User: A lone methionine sits among arginines and a glutamate in one strand of this site on the Bradyrhizobium head-tail adaptor protein. The binder is an antibody Fv, numbered sequentially along each chain.

Target: MSAKVRRVATVNSGRGLRWPSKQPAEVLDFAIDWTARLEGDAIASSAFVVPPGVTAASSSRSARETVVWLAGGVDRGSYLVVNRITTTAGREMRQAVRIRIRARSRQ

Starting binder: VH: QVQLVQSGAEVKKPGSSVKVSCKASGGTYRFLPSHWVRQAPGQGLEWMGIIYFKTGKTYYNQRFKGRVTITADESTSTAYMELSSLRSEDTAVYYCARVFLDEDTDNLTYVWGQGTLVTVSS VL: DIVMTQTPLSLSVTPGQPASISCRSSQSLLTIAGANLLHWYLQKPGQSPQLLIYEASNRASGVPDRFSGSGSGTDFTLKISRVEAEDVGVYYCMQQRGDKYTFGQGTKLEIK

Predicted complex (target, then binder):
Amino acid sequence: MSAKVRRVATVNSGRGLRWPSKQPAEVLDFAIDWTARLEGDAIASSAFVVPPGVTAASSSRSARETVVWLAGGVDRGSYLVVNRITTTAGREMRQAVRIRIRARSRQ
Amino acid sequence: QVQLVQSGAEVKKPGSSVKVSCKASGGTYRFLPSHWVRQAPGQGLEWMGIIYFKTGKTYYNQRFKGRVTITADESTSTAYMELSSLRSEDTAVYYCARVFLDEDTDNLTYVWGQGTLVTVSS
Amino acid sequence: DIVMTQTPLSLSVTPGQPASISCRSSQSLLTIAGANLLHWYLQKPGQSPQLLIYEASNRASGVPDRFSGSGSGTDFTLKISRVEAEDVGVYYCMQQRGDKYTFGQGTKLEIK
């Protein structure tokens, strides 16, 4: 993992988005870039909804991005994480992102 | 410090129109949507509409449908509200309001203009 | 339209004493993100409104900690723990969840 690499899903045409996979034991930060859907608005609040098996250890937001630290998941699992936001103009928006859990080695 | 400066007071006849301006000054900030609110003498606040500077999209209080037009000039950081077919009931102070965002600190700054008195009388 | 109802419509408070203002909405203001799109403003005599509390419970920058907001859904409260002379004015709640933003009727706060 390079310090310059960020795990960012960029909101676009509404096609399914996915993050890079993580190993089961890893706890990593994953981001959603909302810029295209915000159209000059800003994020005022954010919540992540994670399915059973994955844990949101923490989360945060900026004007244009939301971040969640994900833990857990079983090898070969696939999880749909939903981010819900409220904007400063009062809009309510949601974005789903898929994360897959993959062990790279069998130890 | 960011400020919102509105155009000066106006006296108008019934049936005419008024256009109030609202200019941001005091530095470079990310400009979020701009709101317009009015207050009739001795009365409460009434929301009129919103404009998104980046796209020009507008949303209006349906009570004013057809009479209010909100526009923006991003290059001058100025929003405008025009109210047509004025009636005596439109006598009010008209305010603009914006939320400014400091992207580095996540601090939000909420600013209202000083208000513009519009008097509609024959 | 979402109707916002404030109570009381006026308060007369001795300096140093607490004050409490209630705001009720005709529909839930709780968003899918768990935020309440309910804001509190103070309009001091002769001034423009200023934001005190956003999203029900967050103090705006520069607002003293004697101001606090609480509530969720349809019932909201603004509290001033110790009223000071500069707190005089009209307090408004405002909802931002409907297609049309609406204000409560206002609560005039005066010092006894």

How is each change judged?

Reply: Every structure and outcome comes from computer prediction, with nothing measured in a lab. Each variant is compared with the parent sequence, the best design so far.

User: Light-chain Ala35 grazes target Ser45 and Thr86. Is alanine 35 to threonine predicted to strengthen or weaken binding?

Reply: It is predicted to weaken it. No reliable pose emerges, but a branched side chain may not fit beside these strands.

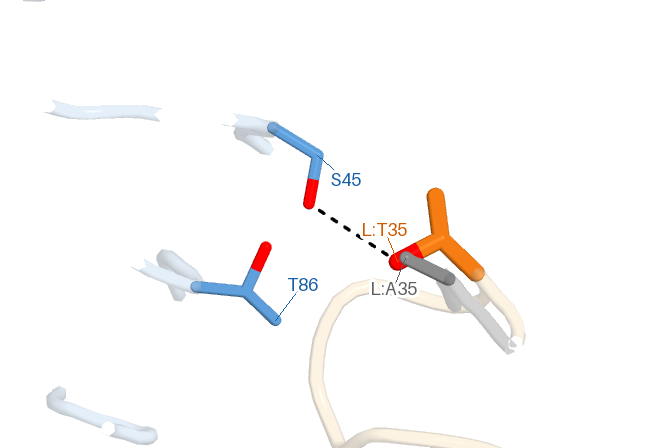
Light-chain alanine 35 to threonine near target Ser45 and Thr86, with the old side chain gray, the new one orange and target residues blue. In every panel, a dashed line is a polar contact in that particular model; the text counts only contacts that most of the models share.

User: Heavy-chain Asp106 forms a salt bridge with target Arg61, and light-chain Glu55 skims target Ala44 and Ser45. Would aspartate 106 to tyrosine with glutamate 55 to aspartate disrupt binding?

Reply: Yes, predicted binding suffers, and the pose is uncertain. Tyrosine cannot keep the charge pair, though either change could be responsible.

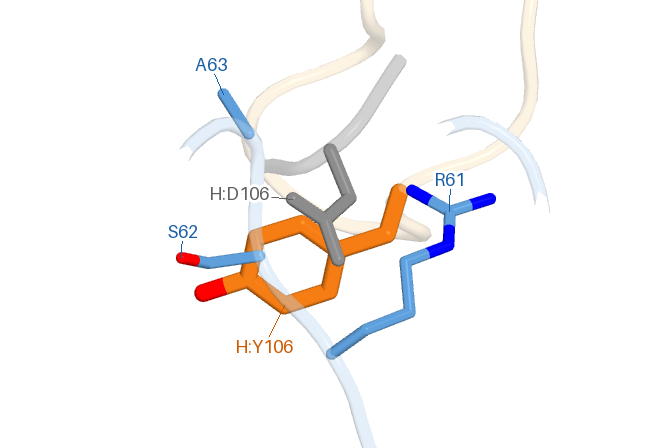
Heavy-chain aspartate 106 to tyrosine near target Arg61, Ser62 and Ala63.

User: Light-chain Gln96 hydrogen-bonds to the target's Thr88 backbone and rests against its Ala89 and Gly90. What's the likely effect of glutamine 96 to valine plus light-chain glutamate 55 to serine?

Reply: Likely a loss in binding, with no dependable structure. Valine's side chain cannot make that hydrogen bond, but the serine may also contribute.

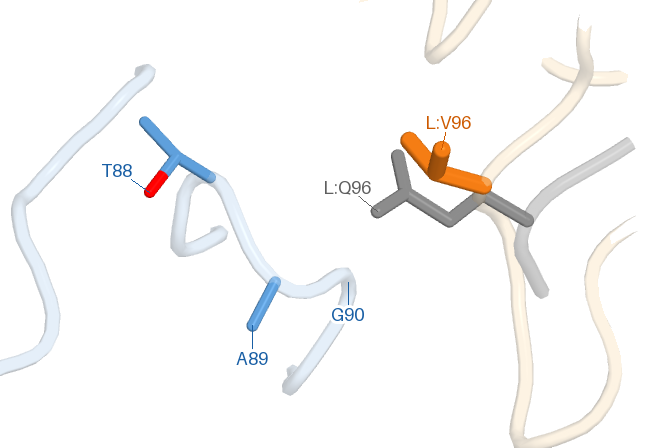
Light-chain glutamine 96 to valine near target Thr88, Ala89 and Gly90.

User: Light-chain Thr31 hydrogen-bonds to target Thr86 and touches Glu92, while light-chain Ala33 lies against target Arg84 and Ile85. Is threonine 31 to histidine with alanine 33 to leucine predicted to strengthen or weaken binding?

Reply: It is predicted to weaken it greatly. The binder's placement is unclear, but two bulkier residues may crowd a loop lying close against the target's strand.

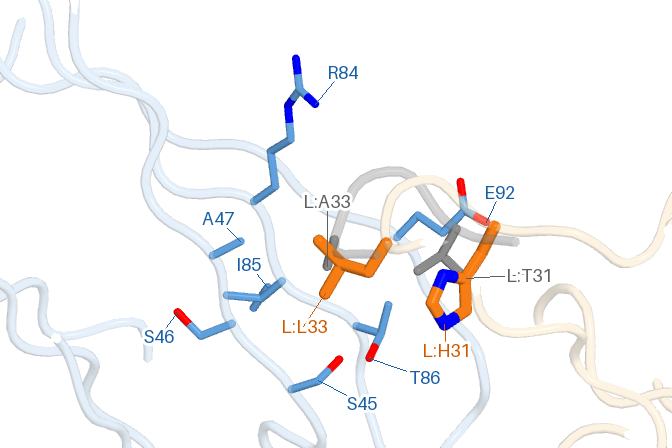
Light-chain threonine 31 to histidine and alanine 33 to leucine near target Arg84, Ile85, Thr86 and Glu92.

User: Heavy-chain Arg30 hydrogen-bonds to the target's Asp41 backbone and touches its Arg64, and heavy-chain Thr55 meets target Glu39. Would arginine 30 to valine with threonine 55 to lysine disrupt binding?

Reply: No, predicted binding looks undisturbed, and the parent sequence stays. Valine only brushes target Arg64, while lysine keeps the Glu39 contact. Heavy-chain Glu103 gains a salt bridge to target Arg64 as heavy-chain Asp106 loses its own to Arg61, so gains and losses may cancel.

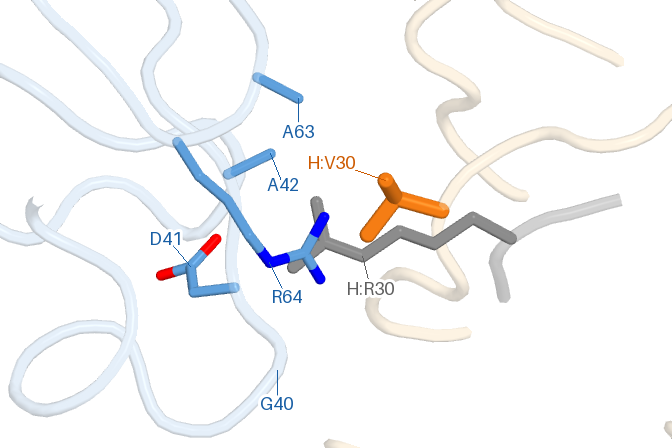
Heavy-chain arginine 30 to valine near target Asp41 and Arg64.

User: What's the likely effect of light-chain alanine 35 to glutamine, at that faint contact with target Ser45 and Thr86?

Reply: Likely a large loss in binding, without a trustworthy pose. Since threonine also fares worse, space here is probably tight.

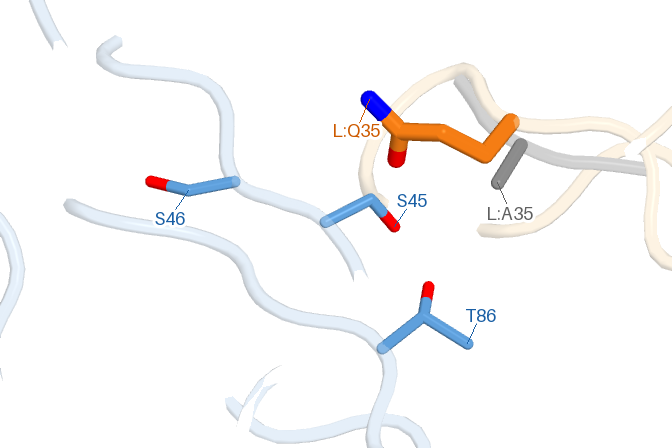
Light-chain alanine 35 to glutamine near target Ser45, Ser46 and Thr86.

User: Heavy-chain Glu103 grazes target Ala63 and Arg64. Light-chain Ile32 sits against target Arg84 and Glu92, its backbone hydrogen-bonded to the latter. Is glutamate 103 to alanine with isoleucine 32 to leucine predicted to strengthen or weaken binding?

Reply: It is predicted to weaken it sharply, leaving the contacts uncertain. Isoleucine's branching may shape the loop, or the acid may complement target Arg64; this variant cannot separate the two.

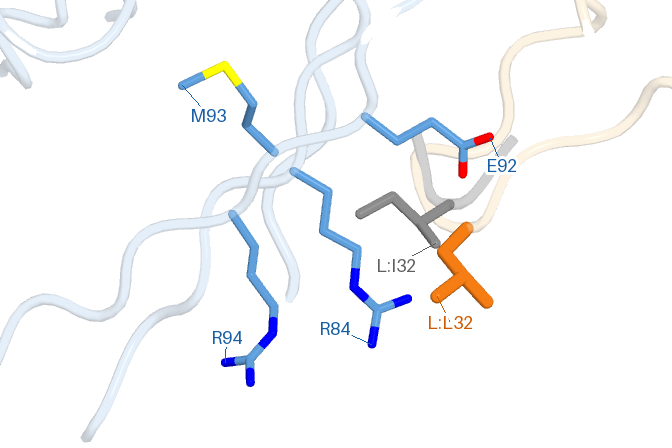
Light-chain isoleucine 32 to leucine near target Arg84, Glu92 and Met93.

User: Heavy-chain Ile50 just reaches target Ala89, and heavy-chain Lys54 lies along target Glu39 and Gly40. Would isoleucine 50 to aspartate with lysine 54 to asparagine disrupt binding?

Reply: Yes, modelled binding is badly disrupted, and no clear pose forms. Possible causes are burying a new charge and removing a positive one beside an acidic target loop.

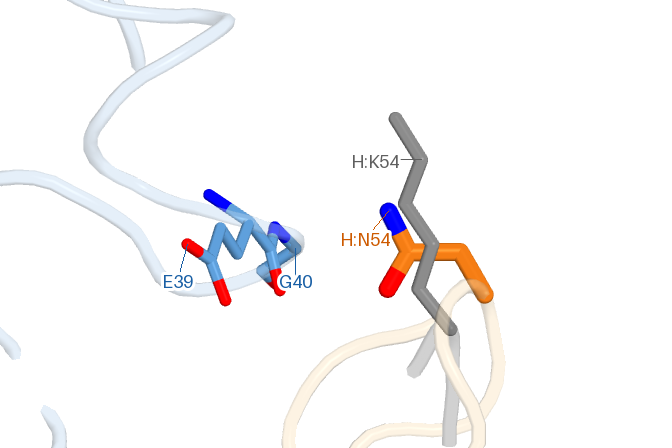
Heavy-chain lysine 54 to asparagine near target Glu39 and Gly40.

User: Heavy-chain Phe31 skims target Gly40, and light-chain Thr31 contacts target Thr86 and Glu92. What's the likely effect of phenylalanine 31 to threonine in the heavy chain with threonine 31 to glycine in the light chain?

Reply: Likely a gain in binding, so both enter the parent sequence. The new threonine still skims target Gly40, and glycine gives up the Thr86 hydrogen bond. Heavy-chain Pro33 now meets target Ala89, heavy-chain Asp106 meets target Ser62, and light-chain Ala33 meets target Ser46. The binder may settle differently, but contacts at the changed positions don't explain the gain.

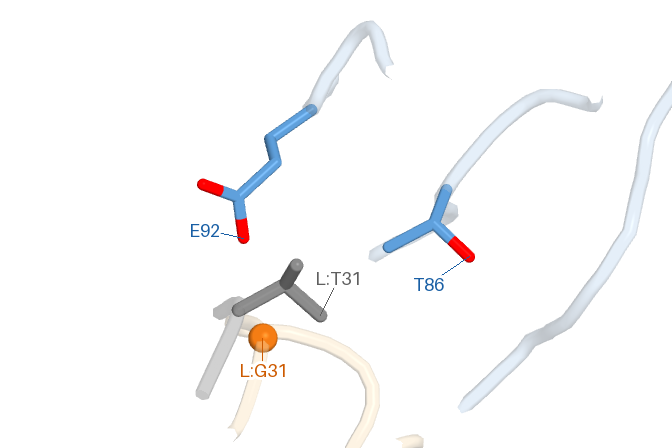
Light-chain threonine 31 to glycine near target Thr86 and Glu92.

User: Heavy-chain Arg30 now sits near the like charge of target Arg64. Is arginine 30 to glutamate predicted to strengthen or weaken binding?

Reply: Neither; predicted binding stays about the same, and arginine remains. Glutamate does form a salt bridge with target Arg64, but the cost of shedding water may offset the attraction.

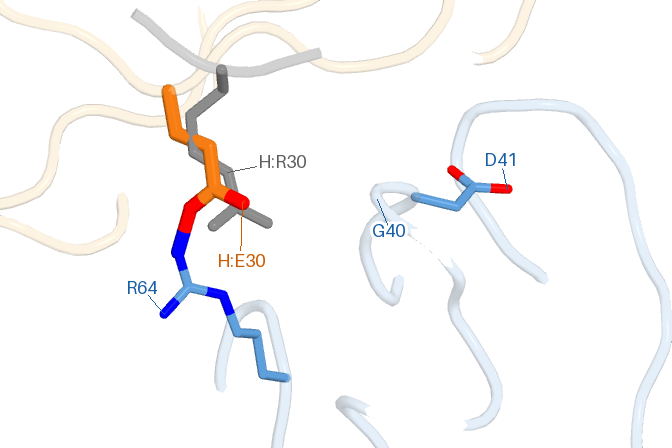
Heavy-chain arginine 30 to glutamate near target Gly40, Asp41 and Arg64.

User: Light-chain Ala33 nestles against target Ser46, Arg84 and Ile85. Light-chain Glu55 now touches target Ala44 and hydrogen-bonds to Ser45 and Thr86. Would alanine 33 to tryptophan with glutamate 55 to glutamine disrupt binding?

Reply: Yes, predicted binding falls steeply, with no reliable pose. Tryptophan may be too bulky, as leucine may be, though neither is tested alone.

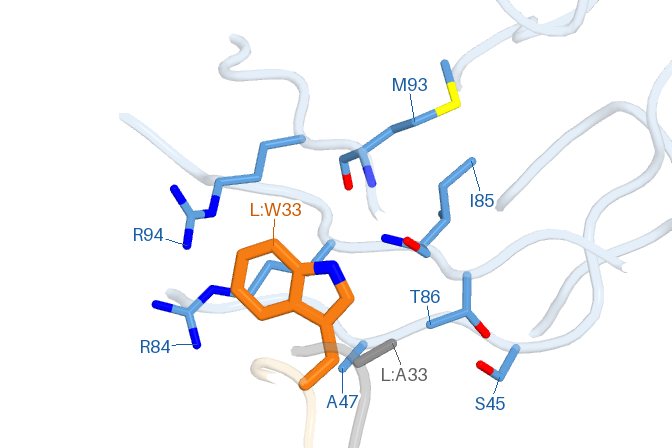
Light-chain alanine 33 to tryptophan, laid onto the parent's pose near target Arg84, Ile85 and Thr86.

User: Heavy-chain Leu108 lightly touches target Ala42, Ile43, Ala63 and Thr88, and light-chain Arg97 forms a salt bridge with target Glu92. What's the likely effect of leucine 108 to isoleucine with arginine 97 to isoleucine?

Reply: Likely a gain in binding, and both carry forward. Heavy-chain Ile108 presses against target Thr88, while light-chain Ile97 only brushes target Gly90. Light-chain Gly98 gains a backbone hydrogen bond with that glycine, and light-chain Asp99 a salt bridge with target Arg91. A better fit around this target turn may outweigh the lost charge pair, though neither change can take sole credit.

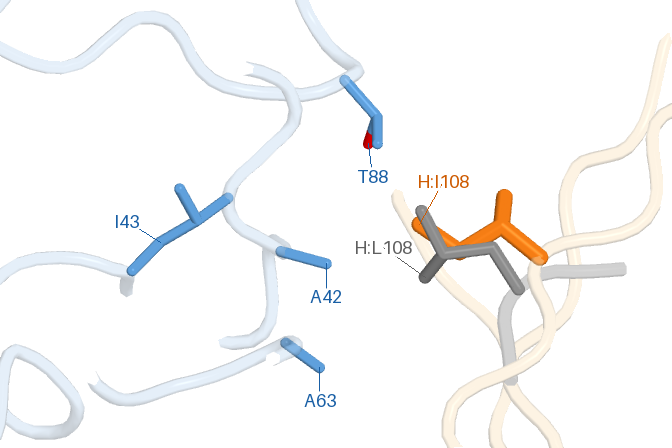
Heavy-chain leucine 108 to isoleucine near target Ala42, Ile43, Ala63 and Thr88.

User: Heavy-chain Thr31 grazes target Gly40, and heavy-chain Tyr52 leans on target Arg91 and hydrogen-bonds to it. Is threonine 31 to serine with tyrosine 52 to alanine predicted to strengthen or weaken binding?

Reply: It is predicted to weaken it greatly. Serine keeps the faint contact, but alanine has no steady partner, and the new light-chain bonds to target Gly90 and Arg91 vanish. The tyrosine may hold that arginine in place, although the serine's share is unknown.

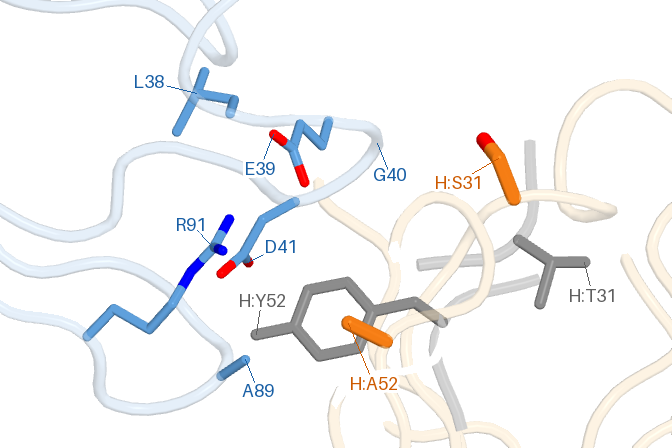
Heavy-chain threonine 31 to serine and tyrosine 52 to alanine near target Glu39, Gly40 and Arg91.

User: Light-chain Gly31 hardly reaches target Glu92. Would glycine 31 to threonine disrupt binding?

Reply: No, it enhances predicted binding and joins the parent sequence. Threonine restores the hydrogen bond to target Thr86 and fits against Thr86 and Glu92, probably anchoring the loop across both strands. This suggests that the earlier paired gain comes despite the glycine.

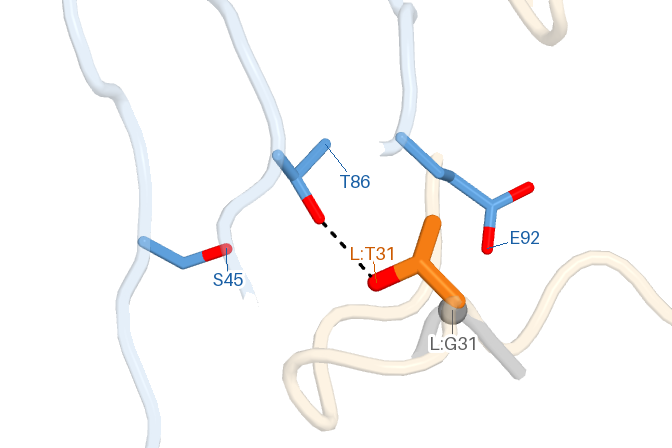
Light-chain glycine 31 to threonine near target Ser45, Thr86 and Glu92.

User: Heavy-chain Asp106 now rests on target Ser62. What's the likely effect of aspartate 106 to tyrosine alone?

Reply: Likely a large loss in binding, with the pose unresolved. Both variants with this tyrosine fare worse, suggesting that a small acid suits the surface near target Arg61 better than a large ring.

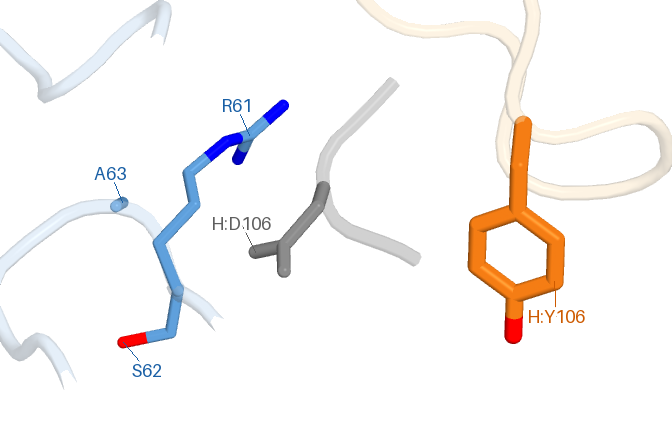
Heavy-chain aspartate 106 to tyrosine, laid onto the parent's pose near target Arg61, Ser62 and Ala63.

User: Which design comes out best?

Reply: The best carries heavy-chain phenylalanine 31 to threonine, heavy-chain leucine 108 to isoleucine and light-chain arginine 97 to isoleucine. Its predicted binding is far better than the starting binder's, and its interface is confidently modelled.

Sequence: VH: QVQLVQSGAEVKKPGSSVKVSCKASGGTYRTLPSHWVRQAPGQGLEWMGIIYFKTGKTYYNQRFKGRVTITADESTSTAYMELSSLRSEDTAVYYCARVFLDEDTDNITYVWGQGTLVTVSS VL: DIVMTQTPLSLSVTPGQPASISCRSSQSLLTIAGANLLHWYLQKPGQSPQLLIYEASNRASGVPDRFSGSGSGTDFTLKISRVEAEDVGVYYCMQQIGDKYTFGQGTKLEIK

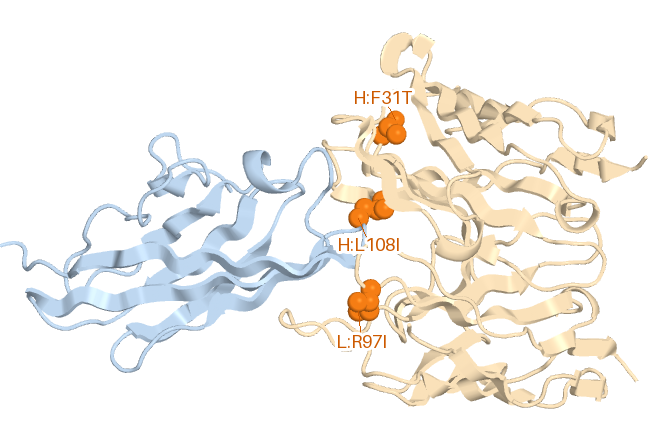
The whole final complex, with the target pale blue, the binder pale orange and side chains that differ from the start as orange spheres.

User: What does this target want from a binder?

Reply: The predictions favor a close fit around the target's Thr86 to Glu92 stretch. A small hydroxyl side chain at light-chain 31 bonds to target Thr86, and the amide of light-chain Gln96 to the target's Thr88 backbone. Aromatic heavy-chain Tyr52 and acidic light-chain Asp99 hold target Arg91. Isoleucines at heavy-chain 108 and light-chain 97 are favored as a pair.

Around that core, the predictions favor alanine at light-chain 35 and aspartate at heavy-chain 106. With evidence only from paired changes, they also favor light-chain Ile32, Ala33 and Glu55, and heavy-chain Thr31, Ile50, Lys54 and Glu103. They argue against bulk at light-chain 33 and 35 or heavy-chain 106, and against assuming that an added salt bridge, as at heavy-chain 30, must help.